The target is a plasmid stabilization protein from Enterobacterales.

Target sequence: MAYTVIFSPAAERQITDLHDYIAVHGSQMIADRFISELLDYLDGFIIFPERGNRRDDIRPGLRITHFRHRTVIAFAVDDEQILIAGIYHGGQSYD

Starting minibinder: MSERRREGETEEEREERRRRIRELTERYRELKRKFKEAYRRGDLDKAEKYLEEMEEIDKEVREVRALDESYKPAGLGHMERKVKWRRAQQ

This is the structural model for those sequences.
């Protein structure tokens, strides 16, 4: 089965903000590379979608995993769809 | 977790919906590969054309899944912004 990885509106804004942050503090090339690598990591969810820790205490069905220590990915798996609810970097709050 | 079923949907209808989604997903992945190649070689006209095709597939998937319009395939926005920014450098 092939899953589709979908961003919520919040996740789309967060990935744009993360890209801009890296571009300001590094370069456009570094930002593009990091975001591309993050997206490749998310594509790996297609093979093993039930990774990560369940956090039903935050929201029913929510799972949490990490990319490169400082990036937290909140997601849910439903109907061959992986919904990325949020992407948080540098200890940003998620709920 | 088992796949959700739409209210009133027969098993045959559900399987056809799943088959259609699988076909659309495979096309999307092929277009994404073509986008990456075109973008890498600097062919921004082709890269933009592949993005347009990916947007049409997104629309079809949304109709088949009855998804909220506010949700987007992961990475589509990033690819669009990369092409826009690179064109602005010219």
């Amino acid at each position: 089965m092939a899953y589709t990885v979908i961003f919520s509106p919040a996740a789309e804004r967060q990935i744009t903000d993360l890209h801009d942050y890296i571009a300001v503090h590094g370069s456009q090339m570094i930002a593009d590379r990091f975001i591309s690598e993050l997206l490749d990591y998310l594509d790996g969810f297609i093979i093993f979608p039930e990774r990560g820790n369940r956090r039903d205490d935050i929201r029913p069905g929510l799972r949490i995993t990490h990319f490169r220590h400082r990036t937290v990915i909140a997601f849910a798996v439903d109907d061959e769809q992986i919904l990325i609810a949020g992407i948080y970097h540098g200890g940003q709050s998620y709920d | 977790m088992s796949e959700r079923r739409r209210e009133g949907e027969t098993e045959e209808e559900r399987e056809e919906r799943r088959r259609r989604i699988r076909e659309l997903t495979e096309r999307y992945r092929e277009l994404k590969r073509k986008f990456k190649e075109a973008y890498r070689r600097g062919d921004l006209d082709k890269a933009e054309k592949y993005l347009e095709e990916m947007e049409e597939i997104d629309k079809e998937v949304r109709e088949v899944r009855a998804l909220d319009e506010s949700y987007k395939p992961a990475g589509l926005g990033h690819m669009e912004r990369k092409v826009k920014w690179r064109r602005a450098q010219q």

All structures and mutation effects described here are computed predictions, not measurements.

The first variant, S70G/H78F, ranks better than the starting design and becomes the running best. In binder helix 3, H78 lies against target D32, I35 and L39 and hydrogen-bonds to S36. Phenylalanine gives up that bond but covers the same helical surface and reaches target H19. In the binder loop, G70 only grazes target F7, S8 and P9. The broader packing may help, but the gain cannot be assigned to either mutation alone.

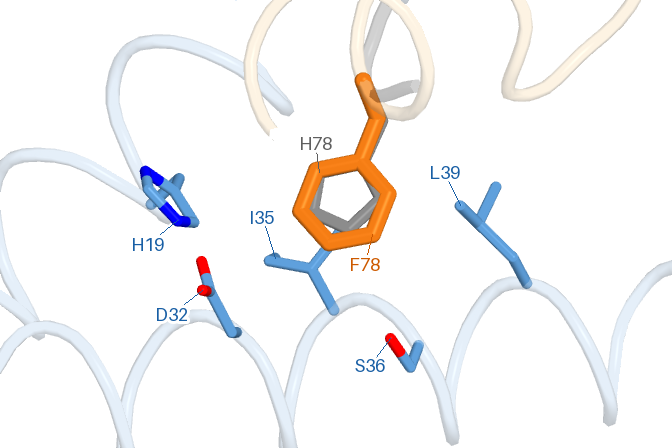
H78F beside target H19, D32, I35, S36 and L39, with the old side chain gray, the new one orange and target residues blue. In every panel, a dashed line is a polar contact in that particular model; the text follows the consensus of the predictions, so the two can differ.

R17H/R29H leaves the ranking about where it was and is not kept. In binder helix 1, position 17 loses its salt bridge to target D79. Position 29 no longer rests on target I46 but still hydrogen-bonds to the backbone of Y3. Neither long, charged side chain appears essential.

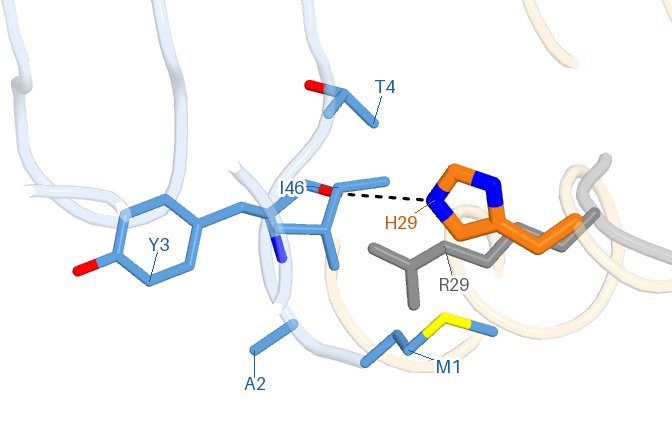
R29H with target M1, A2, Y3, T4 and I46.

With W85R, the design is expected to be a stronger binder, and the mutation is carried forward. Both side chains lean on target Q28 from helix 3, but arginine adds a salt bridge to target D32. A positive charge plausibly suits this polar, acidic patch better than a large aromatic ring.

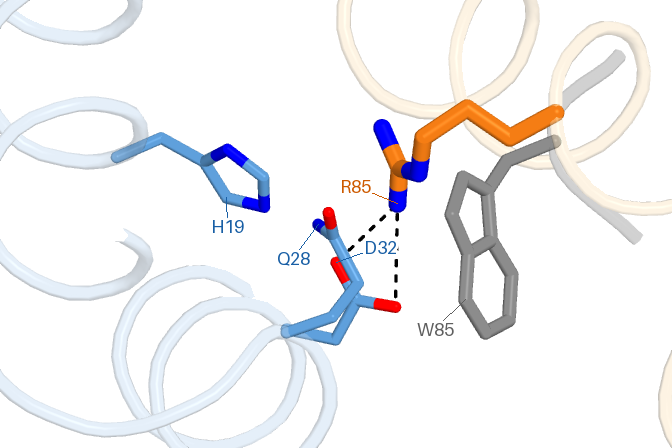
W85R near target H19, Q28 and D32.

R17W/G70V ranks far worse and is dropped. In the running best, binder R17 has no stable partner and G70 skims target F7, S8 and P9. The variant cannot be placed reliably on the target. A branched valine may strain a loop shape that glycine allows, although the tryptophan could also be responsible.

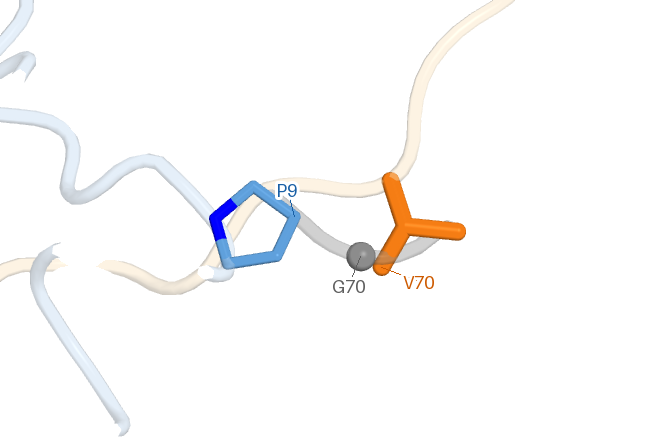
G70V beside target P9, with the variant laid onto the earlier design's pose.

A74L is expected to give a much weaker binder and is set aside. Binder A74, in the loop, pairs its backbone with the target strand at V5 and tucks its methyl group against V5 and F7. With leucine, no dependable complex is predicted, perhaps because this version of the loop cannot accommodate the extra bulk.

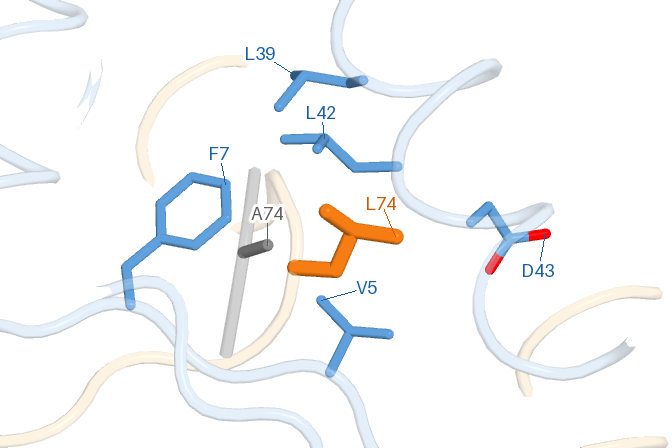
A74L among target V5, F7, L39, L42 and D43.

E3M/A74L also ranks far below the running best and is discarded. Replacing binder E3 removes a negative charge near target D78, which could ease repulsion, but the binding mode is again uncertain. A74L alone is enough to cause such a drop.

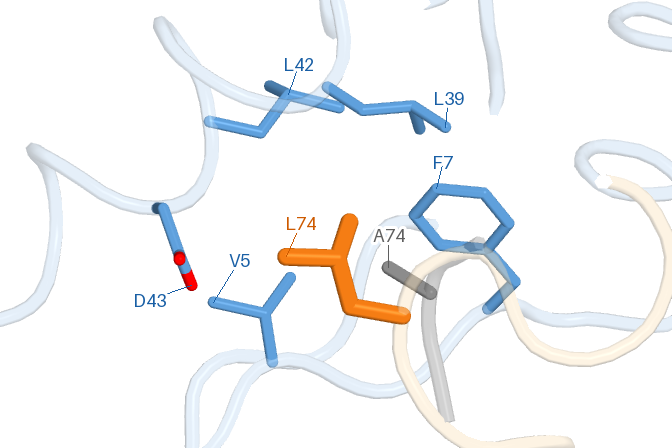
A74L from the double mutant, with target V5, F7, L39, L42 and D43.

G75S makes the ranking much worse, so the running best stands. Binder G75 lightly touches target F7 and L39, and the serine variant has no trustworthy placement. Such faint contacts explain little; the loop may rely here on glycine's backbone freedom.

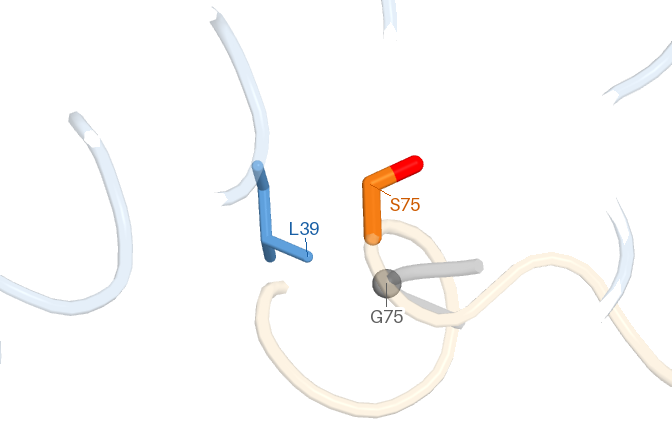
G75S next to target L39.

E16A makes no real difference to the ranking and is not adopted. Neither glutamate nor alanine at this helix 1 position holds a contact with the target. A hydrogen bond appears between binder R65 and the backbone of target E80, without evident benefit.

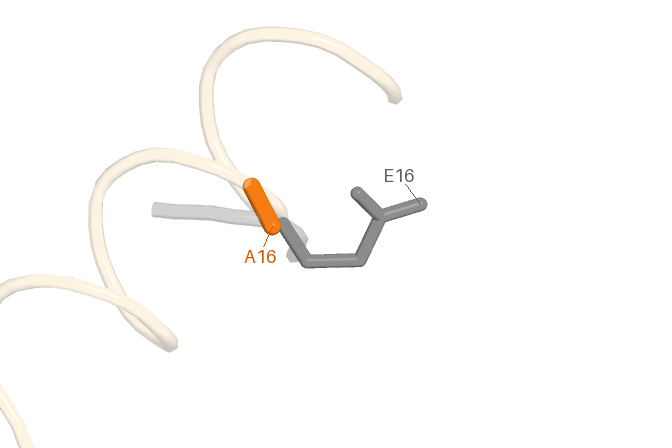
E16A, with no target residue close enough to draw.

R22K ranks about level with the running best, which keeps its arginine. From helix 1, R22 lies against target A2 and E80 and forms a salt bridge with the latter, whereas lysine merely brushes A2. That bridge seems to contribute little.

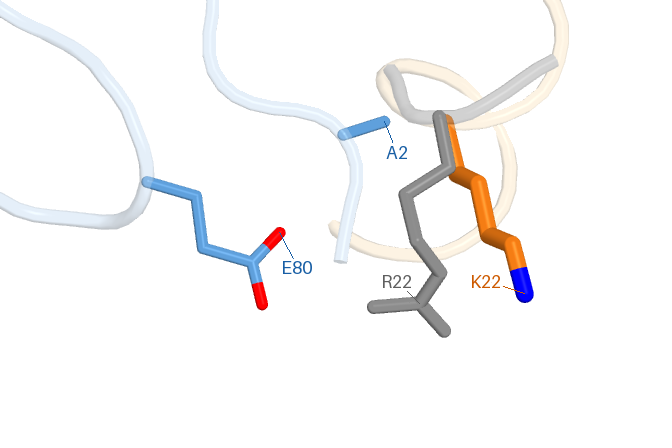
R22K with target A2 and E80.

P73M/G75S is expected to be a much stronger binder and becomes the running best. Binder M73 adds target T4 to proline's light contacts with V5 and I6, while S75 grazes only target L39. Elsewhere, binder L67 settles on target I6, binder T25 trades packing for a hydrogen bond to target T4, and binder R65 bonds to the backbone of target D79. Since G75S alone ranks far worse on the same background, P73M is what reverses its outcome, though P73M is untested by itself. Removing the rigid proline may let the loop reseat along the target strand.

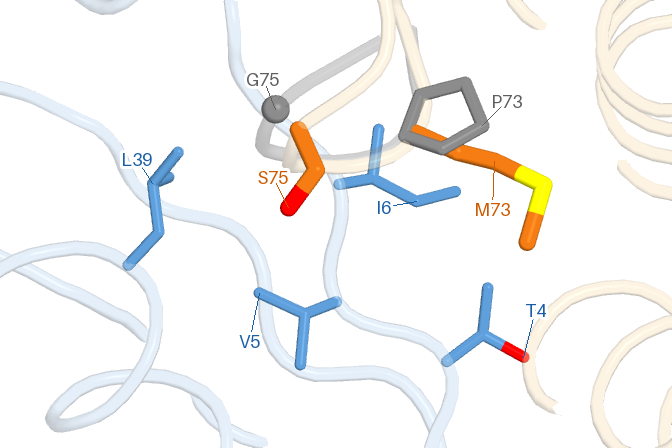
P73M and G75S alongside target T4, V5, I6 and L39.

R81L sends the ranking sharply down and is rejected. Binder R81, in helix 3, rests on target T16; with leucine, the prediction finds no convincing arrangement. In the starting design this arginine also forms a salt bridge with target E12, so its reach and charge may matter more than the packing suggests.

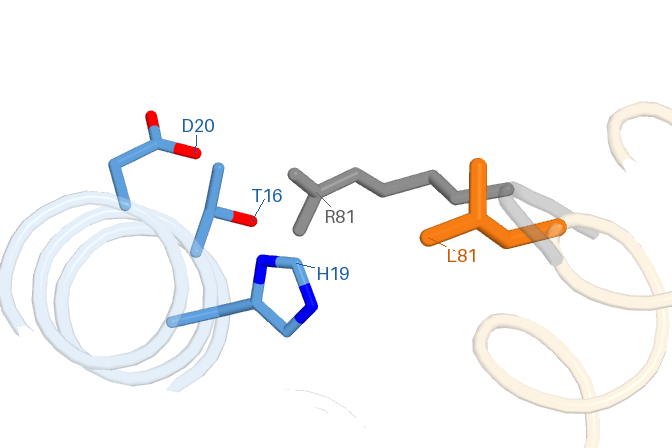
R81L near target T16, H19 and D20.

The reversion F78H ranks about the same, and F78 stays. Histidine regains the hydrogen bond to target S36 and still covers D32, I35 and L39, but loses target H19. Either ring serves on this background, which cautions against crediting phenylalanine with the first variant's gain.

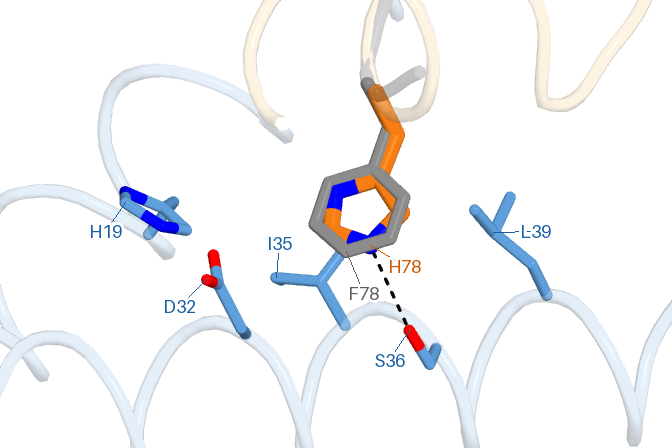
F78H against target H19, D32, I35, S36 and L39.

R85K is expected to bind about equally well and is not carried forward. Lysine keeps the packing against target Q28 and hydrogen-bonds to it, but lacks arginine's salt bridge to target D32. That particular bridge therefore looks replaceable, and a long, positive side chain may be sufficient.

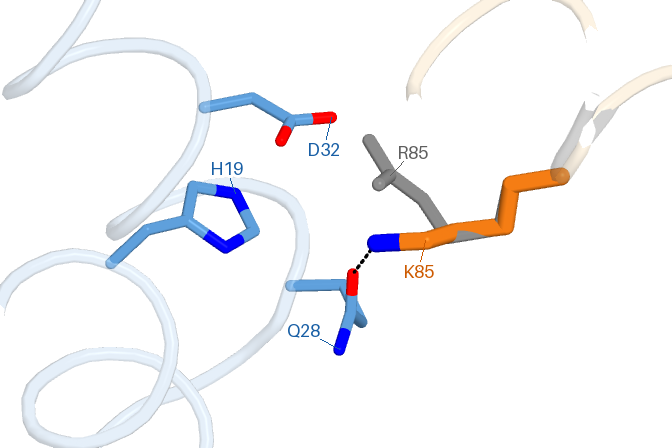
R85K with target H19, Q28 and D32.

R18S/Y71M ranks far worse and is abandoned. In the running best, binder R18 pairs with target D79, and the loop residue Y71 spreads over target I6, S8, P9 and L83. The variant has no reliable bound structure. Losing the broad aromatic contact is a plausible cause, but it cannot be separated from losing the charge.

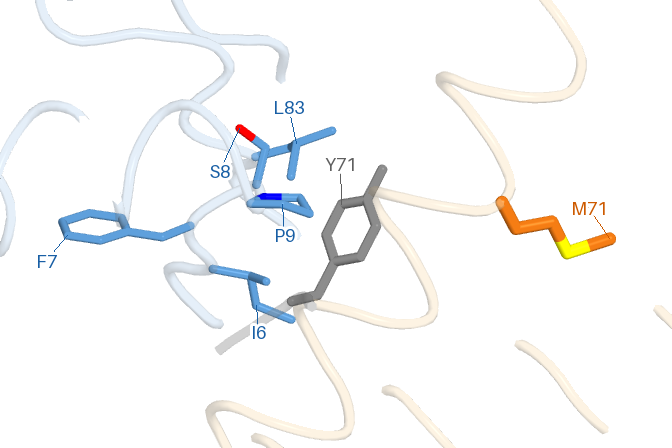
Y71M with target I6, F7, S8, P9 and L83, the variant laid onto the earlier design's pose.

A much weaker binder is also expected from R81H/R85Y, which is not kept. H81 still touches target T16 and Y85 target Q28, but the salt bridge to target D32 is gone. The binder shifts, and its F78 loses contact with target D32 and S36. Together, the arginines may help hold helix 3 in position.

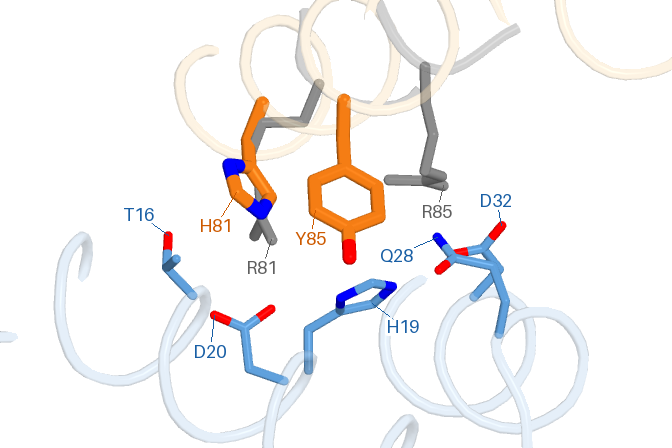
R81H and R85Y with target T16, H19, D20, Q28 and D32.

R65L ranks better and joins the running best. In helix 2, leucine keeps arginine's packing against target Q81 while giving up hydrogen bonds to Q81 and the D79 backbone. Binder R18 switches its salt bridge from target D79 to E80, and binder T25 regains packing on target T4. The lost bonds appear dispensable, and the benefit may come from these nearby adjustments.

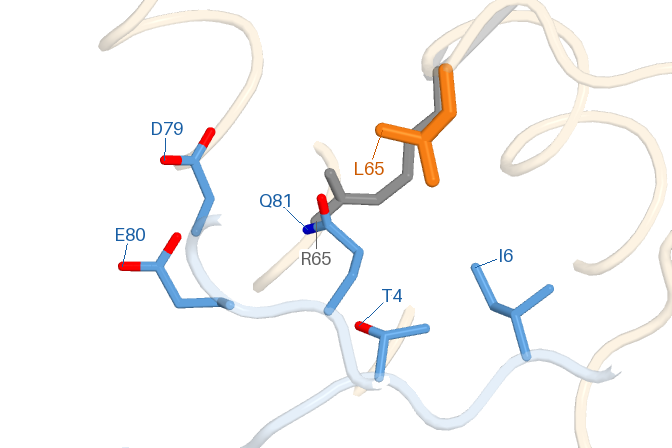
R65L near target T4, I6, D79, E80 and Q81.

E52R/E69P has little effect on the ranking and is left out. Position 52 in binder helix 2 has no lasting target contact with either charge. In the loop, P69 just reaches target P9, where glutamate had no steady partner. Salt bridges to target D79 reshuffle, with binder R18 replacing R14.

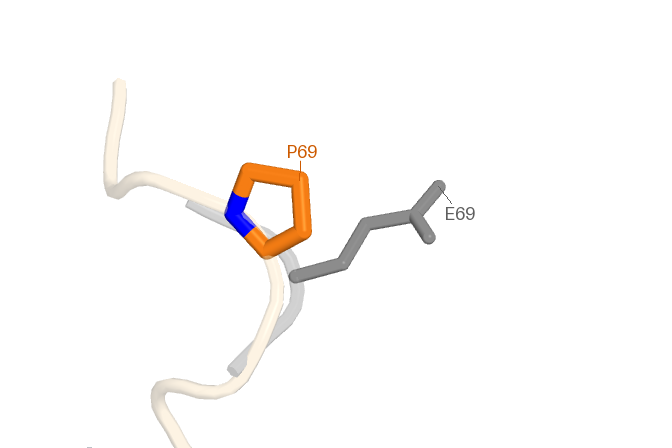
E69P, with no target residue near enough to be shown.

E69P/A74L ranks on a par with the running best, which remains unchanged. Binder P69 again brushes target P9. L74 preserves the backbone hydrogen bond to target V5 and extends alanine's packing on V5 and F7 to target L39, L42 and D43. Leucine can therefore fit here, despite its earlier results, though it brings no evident gain. The loop now carries P69, M73 and S75, which may explain the tolerance, but no variant isolates the cause.

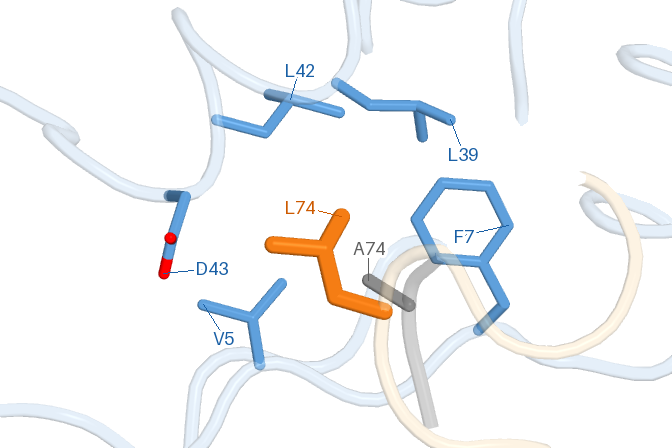
A74L, made together with E69P, among target V5, F7, L39, L42 and D43.

The best design overall carries R65L/S70G/P73M/G75S/H78F/W85R. It ranks far better than the start, and its interface is predicted with confidence.

Final sequence: MSERRREGETEEEREERRRRIRELTERYRELKRKFKEAYRRGDLDKAEKYLEEMEEIDKEVREVLALDEGYKMASLGFMERKVKRRRAQQ

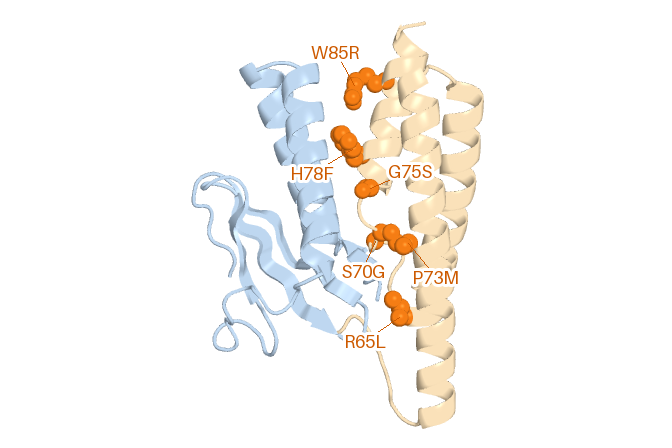
The final complex, with the target pale blue, the binder pale orange and side chains that differ from the start as orange spheres.

The predictions favor a binder loop that runs along the target strand, with backbone hydrogen bonds from binder K72 to target F7 and from binder A74 to target V5. Nonpolar surfaces support this pairing: binder L67 meets target I6, and the ring of binder Y71 covers target I6, S8 and P9. Binder M73 and S75 are favored as a pair. Alanine is the safer choice at 74, and L74 or S75 is best avoided in the loop that retains P73.

Against the target helices, the predictions favor a ring at binder 78, either phenylalanine or histidine, over target I35 and L39. They also favor arginine at 81, facing target E12 and T16, and arginine or lysine at 85, near target Q28 and D32. At binder 65, leucine is preferred to arginine against target Q81.

Basic binder residues meet target D40, D43 and D78 through E80, although the salt bridges from binder R17 and R22 each appear expendable. The other changes to avoid are R81L and the combinations R81H/R85Y, R17W/G70V and R18S/Y71M, all expected to weaken binding greatly.